# Binder variants against a rhodanese domain-containing protein

The target was a rhodanese domain-containing protein from Pseudomonadota.

Target sequence: MNASDRIPYQCISPVQAVELLRQEVSLTIFDVRDLVSYRQGHIEGAAQLSEERVLAWIKRLPKEQPLLIYCYHGNASQTYAQMFSDFRFQRVFSVDGGYEKLVAALA

Starting minibinder sequence: DAGFSKAFKLELVKLFKKNGISQDYALQILERFAYRRIKRMVLNGETDMTEEQIKARAKAIKEEAKAEVEAAQ

All structures and effects on binding were computed, and none has been tested experimentally.

## Round 1: K18E and R36G

Checked in silico, K18E with R36G looked like an upgrade, and the pair became the baseline, the design on which further changes were made. Binder position 18, in helix 1, had no stable target contact before or after. In helix 2, glycine gave up the packing of R36 against target A76. The contacts did not explain the gain, and neither change was tested alone.

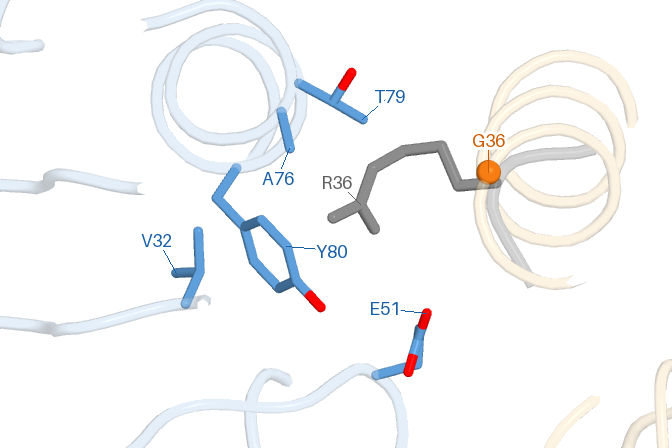
R36G near target E51, A76, T79 and Y80, with the old side chain in gray, the new one in orange and target residues in blue. Throughout, dashed lines are the polar contacts of just the one model drawn; the text goes by what most predictions agree on, which may be fewer bonds.

## Round 2: R37L

Predicted binding after R37L was on par with the baseline, which was retained. In binder helix 2, R37 had formed salt bridges with target E51 and E52, whereas leucine lay against target Y80. The new hydrophobic contact may have roughly offset the lost charge pairs.

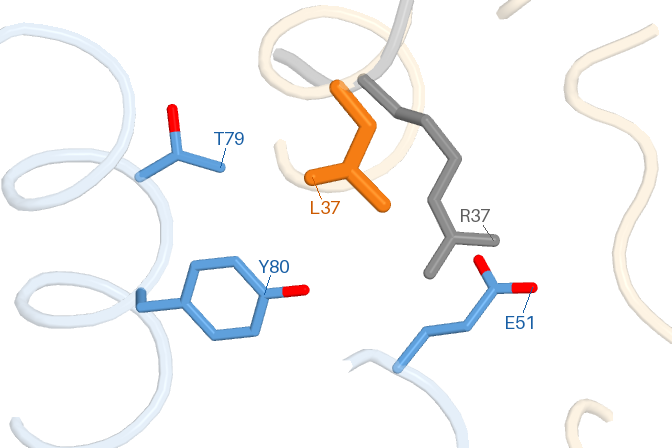
R37L with target E51, T79 and Y80, the old binder overlaid on the new pose.

## Round 3: Y25E

Versus the baseline, Y25E was predicted to bind far worse and was dropped. The helix 2 tyrosine had touched target M1 and D86 and hydrogen-bonded to D86. Glutamate instead met target N2, the A3 backbone and, through a salt bridge, R6. The pose shifted, and binder F16, N19 and I21 lost contact with target M83, F87 and D86, respectively. This wider loss of packing may have outweighed the new polar contacts.

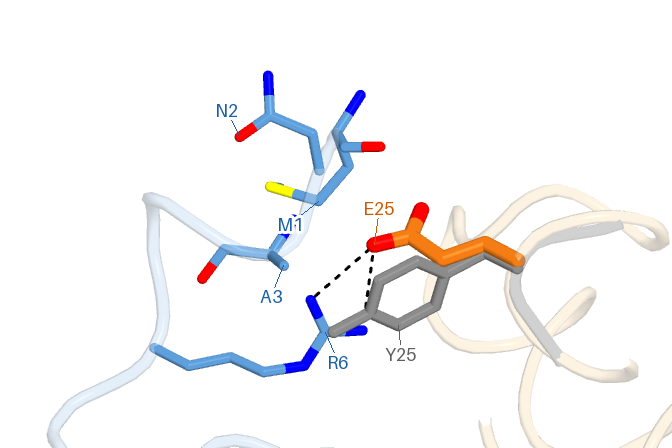
Y25E with target M1, N2, A3 and R6, the old binder overlaid on the new pose.

## Round 4: L12V and G20S

With L12V and G20S swapped in, the design ended up a much weaker predicted binder, and neither was kept. In helix 1, L12 had rested against target L55, which the shorter valine scarcely reached, and binder F8 lost L55 too. Loop residue S20 only grazed target M1 and R88. Looser packing around L55 was a plausible cause, although the changes were not separated.

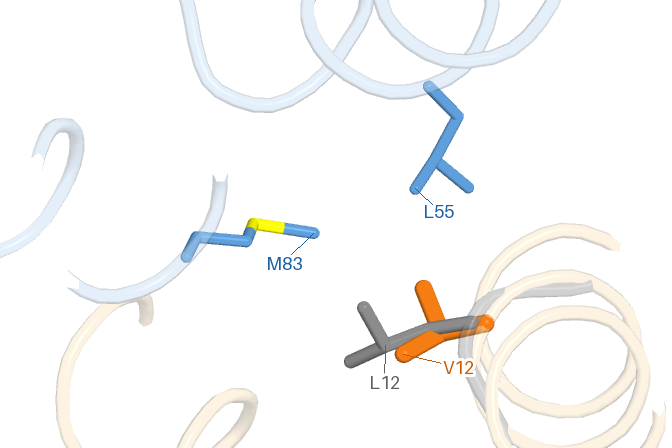
L12V beside target L55 and M83.

## Round 5: N19I

The call for N19I was that predicted binding went up, and the change joined the baseline. Both side chains at this helix 1 position lay against target F87, but nonpolar isoleucine probably suited the aromatic ring better than an amide did. Binder F16, I29 and R37 also gained packing with target D86, M83 and E51, respectively.

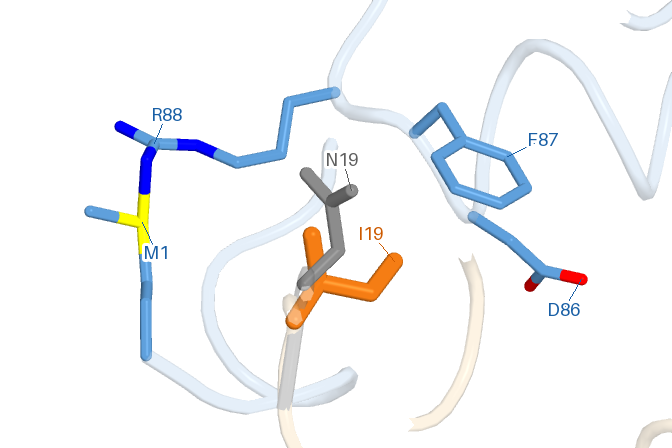
N19I beside target M1, D86, F87 and R88.

## Round 6: F4H

In silico, F4H looked like a large downgrade and was discarded. In the binder's N-terminal loop, phenylalanine had leaned on target E51. Histidine formed a hydrogen bond to it instead, and binder F16 lost contact with target M83. A hydrogen bond that competes with water may have been a poor substitute for nonpolar packing.

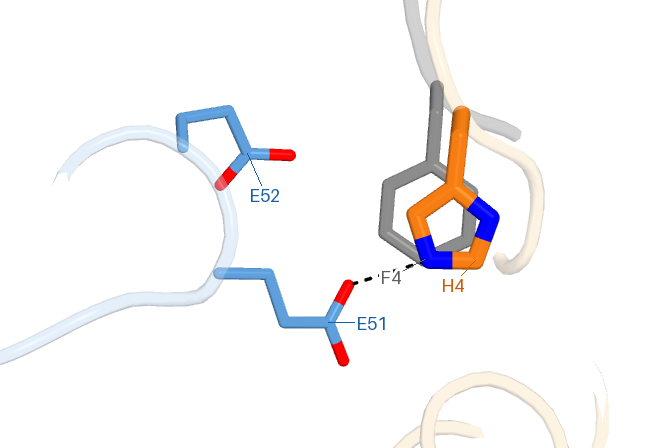
F4H beside target E51 and E52.

## Round 7: I21A

Modeled binding after I21A matched the baseline, so I21 stayed. This loop isoleucine had contacted target A3 and D86, while alanine merely brushed target M1. Binder I19 picked up D86 and binder L12 reached target M83, which may have compensated.

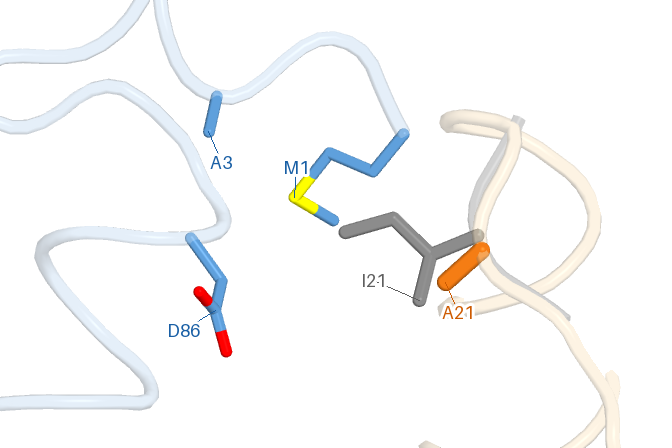
I21A beside target M1, A3 and D86.

## Round 8: I19W

Against the baseline, I19W was predicted to bind much worse and was rejected. Tryptophan kept the contact with target F87 and added target K63 and R88, while binder R37 lost its packing against target E51. The contacts did not account for so large a drop, though the bulky ring may have fitted this site poorly.

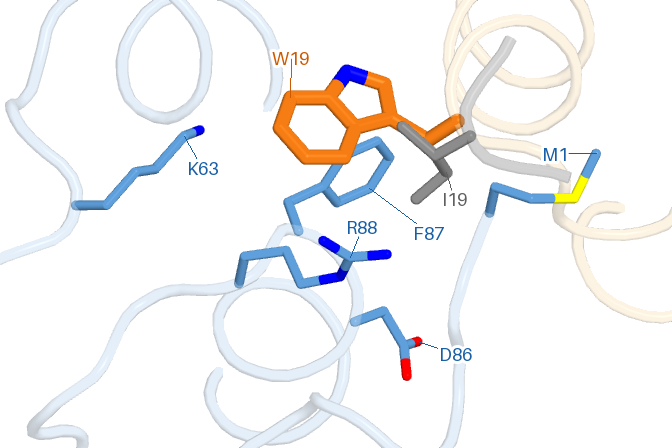
I19W beside target K63, D86, F87 and R88.

## Round 9: I21E and R37N

Swapping in I21E and R37N left predicted binding about the same, and the baseline stood. Binder E21 traded packing against target A3 and D86 for a salt bridge with target R88. Binder N37 replaced the bridges to target E51 and E52 with a hydrogen bond to E51. The pose shifted, and binder Y25 lost its hydrogen bond to target D86. Gains and losses apparently balanced.

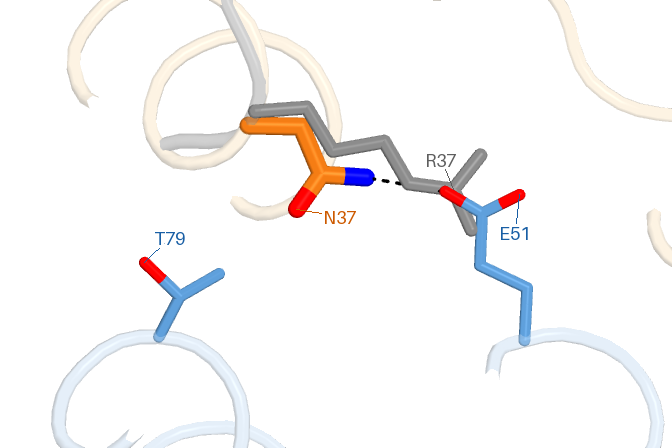
R37N with target E51 and T79, the old binder overlaid on the new pose.

## Round 10: I21V

For I21V, predicted binding was down, and the change was not adopted. Valine lost the contacts with target A3 and D86 and only skimmed target N2 and R6. Because alanine had given up the same packing without penalty, the contacts left this decline unexplained.

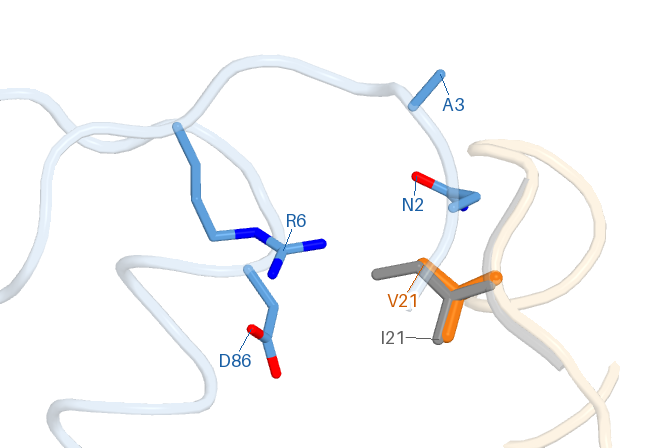
I21V beside target N2, A3, R6 and D86.

## Round 11: E11H

Evaluated computationally, E11H appeared to be a major downgrade, and E11 was kept. Both side chains on binder helix 1 touched target L55, but only glutamate formed a salt bridge with target K59. Losing a negative charge beside that lysine was the likely cost, since histidine is mostly neutral.

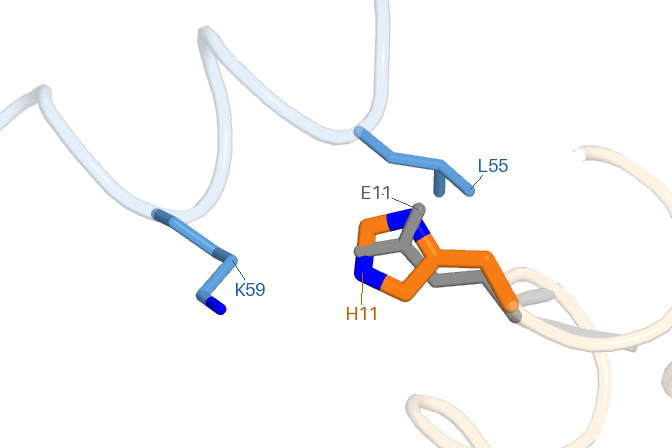
E11H beside target L55 and K59.

## Round 12: R37L

Predicted binding after R37L, now made alongside I19, was better than that of the baseline, and the change was carried forward. Leucine gave up the salt bridges with target E51 and E52 and settled against target T79 and Y80, whose methyl group and ring suit a nonpolar partner. The pose shifted: binder L12 reached target M83, I19 gained a backbone hydrogen bond to target R88, and binder Y25 left target D86. The same change had been neutral in round 2, so its benefit apparently depended on N19I.

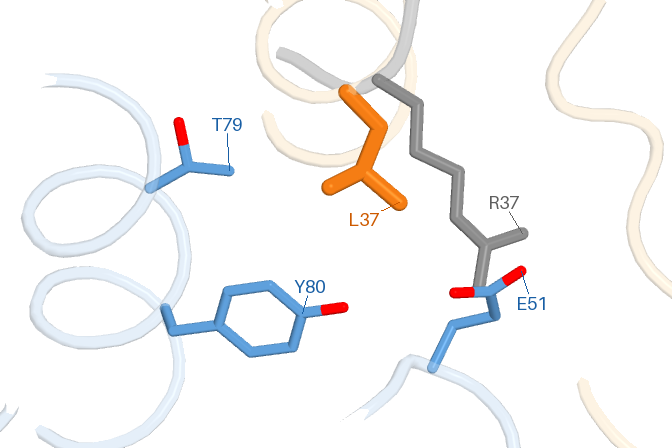
R37L with target E51, T79 and Y80, the old binder overlaid on the new pose.

## Round 13: L15Y and I19Y

Relative to the baseline, L15Y with I19Y was predicted to bind far worse, and both were dropped. In helix 1, L15 had spanned target L55, K59 and F87, whereas tyrosine held only K59, hydrogen-bonding to its backbone. Binder Y19 lost target F87 and R88 altogether, and binder L12 and F16 came away from target M83. The larger, more polar rings probably disrupted the hydrophobic patch, though their separate effects were unknown.

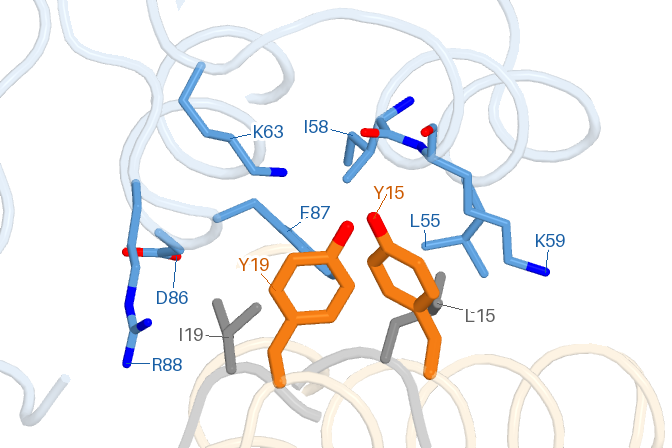
L15Y and I19Y beside target L55, K59, F87 and R88.

## Round 14: Y25E and V42N

With Y25E and V42N in place, the design was expected to bind much like the baseline, which was retained. Glutamate exchanged a contact with target A3 for a salt bridge with target R6, and position 42 in helix 2 made no lasting contact either way. Unlike in round 3, binder Y25 had already left target D86, which may explain why it was now dispensable.

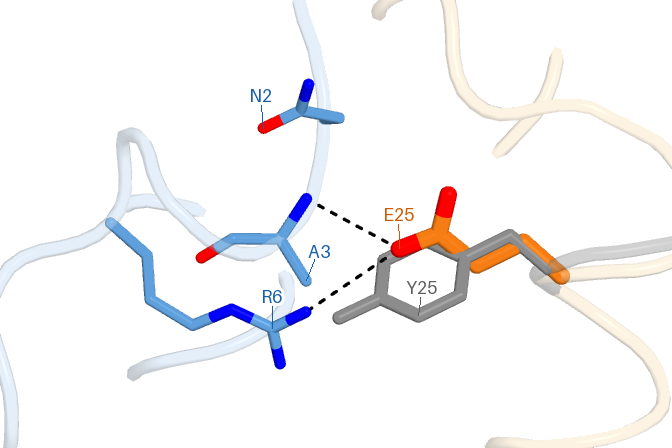
Y25E beside target N2, A3 and R6.

## Round 15: F16G and Q28N

The computed call for F16G with Q28N was flat binding, and neither was kept. In helix 1, F16 had covered target M83, D86 and F87, while glycine hardly reached F87. In helix 2, N28 made a glancing new contact with target M1. Binder F8 and L12 gained target V54 and F87, respectively, perhaps offsetting both the missing ring and a lost salt bridge between binder E11 and target K59.

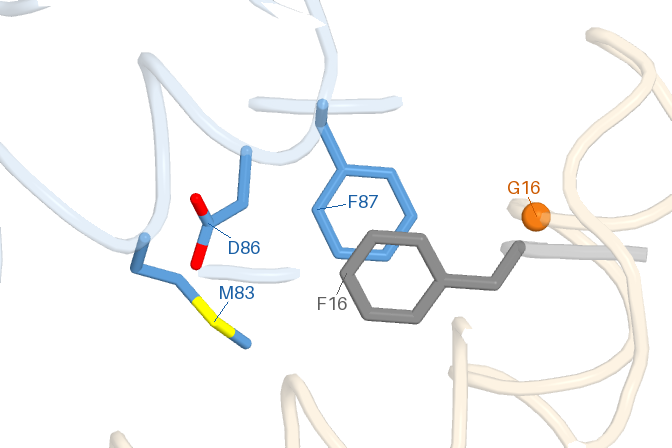
F16G beside target M83, D86 and F87.

## Round 16: F16A and R40T

Checked in silico, F16A with R40T looked like an upgrade and became the baseline. Alanine retained only target F87, and T40 in helix 2 sat against target A76 as arginine had. Binder L12 and I29 closed onto F87 and binder F8 reached target V54, although binder E11 lost its bridge to target K59. A small residue at 16 may have let its neighbors pack more closely, but neither change could be credited alone.

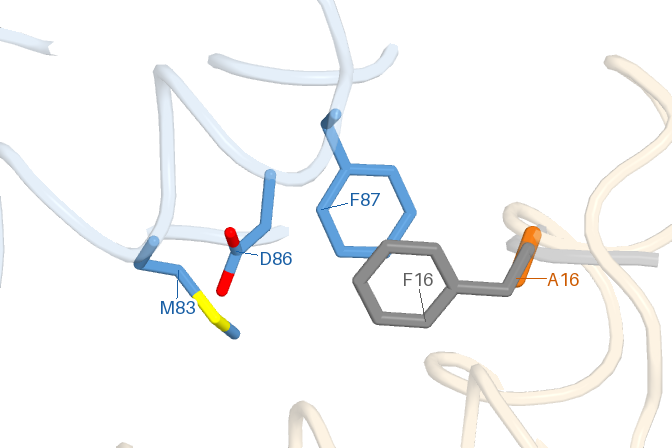
F16A beside target M83, D86 and F87.

## Round 17: A16F and F33Y

Predicted binding after A16F and F33Y was level with the baseline, which stayed in place. The restored F16 touched target D86 as well as F87. In helix 2, Y33 kept target T79 and M83 but traded E51 and Y80 for Q82 and a hydrogen bond to D86. The changes could each have been neutral or could have canceled out.

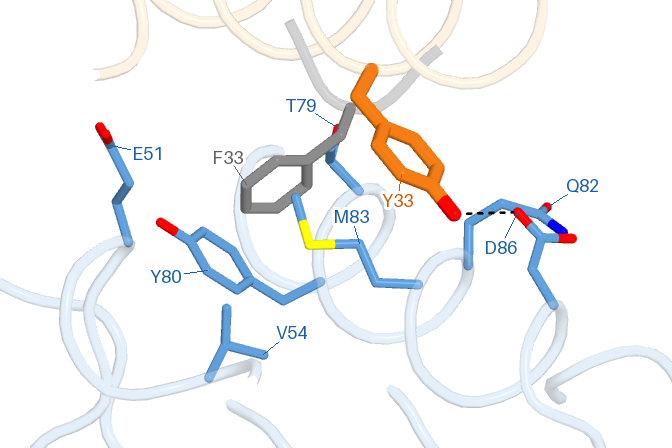
F33Y beside target E51, T79, Y80, Q82, M83 and D86.

## Round 18: L37N and L43T

Versus the baseline, L37N with L43T was predicted to bind about equally well and was not adopted. The helix 2 leucines had rested on the target, L37 against T79 and Y80 and L43 against N75. Their polar replacements only grazed T79 and N75, and binder T40 lost target A76. The contacts did not explain why this cost so little.

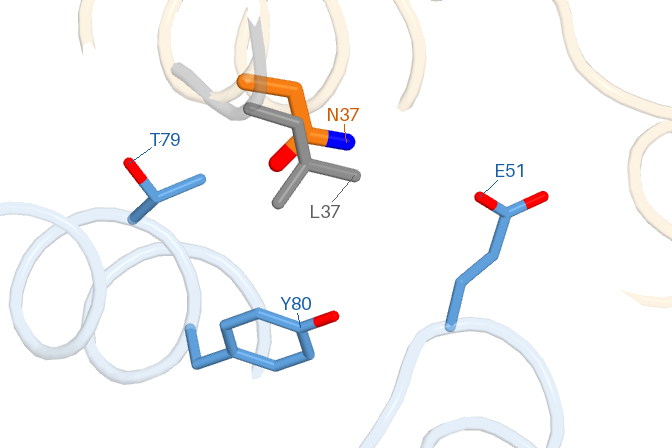
L37N beside target E51, T79 and Y80.

## The resulting design: F16A, K18E, N19I, R36G, R37L and R40T

The round 16 design ranked best overall. It was predicted to bind far better than the start, and its interface was modeled with confidence.

Final sequence: DAGFSKAFKLELVKLAKEIGISQDYALQILERFAYGLIKTMVLNGETDMTEEQIKARAKAIKEEAKAEVEAAQ

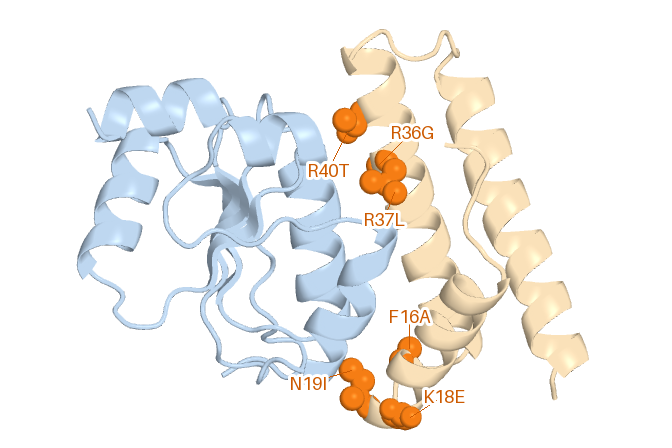
The final complex, with the target in pale blue, the binder in pale orange and side chains that differ from the start as orange spheres.

## What the predictions favored

The predictions favored a nonpolar face on binder helix 1, with F8, L12, L15, A16 and I19 covering target V54, L55, M83 and F87. Isoleucine was the best residue tried at 19, and leucines at 12 and 15 were supported by paired changes only. Nearby, the models preferred phenylalanine at binder position 4 against target E51 and glutamate at 11 near target K59, although the best design lacked that salt bridge.

On helix 2, binder F33 and L37 covered target T79 and Y80, with leucine helping only once I19 was present. Binder I29 and R32 engaged target D86 but were never varied. In paired changes, position 16 accepted small or large residues, 33 tolerated tyrosine and 37 tolerated asparagine.

The predictions argued against tryptophan at binder position 19, tyrosines at 15 and 19 together, L12V with G20S, histidine at 4 or 11, valine at 21, and glutamate at 25 while Y25 still engaged target D86. New polar contacts generally brought no predicted gain when they came at the expense of nonpolar packing.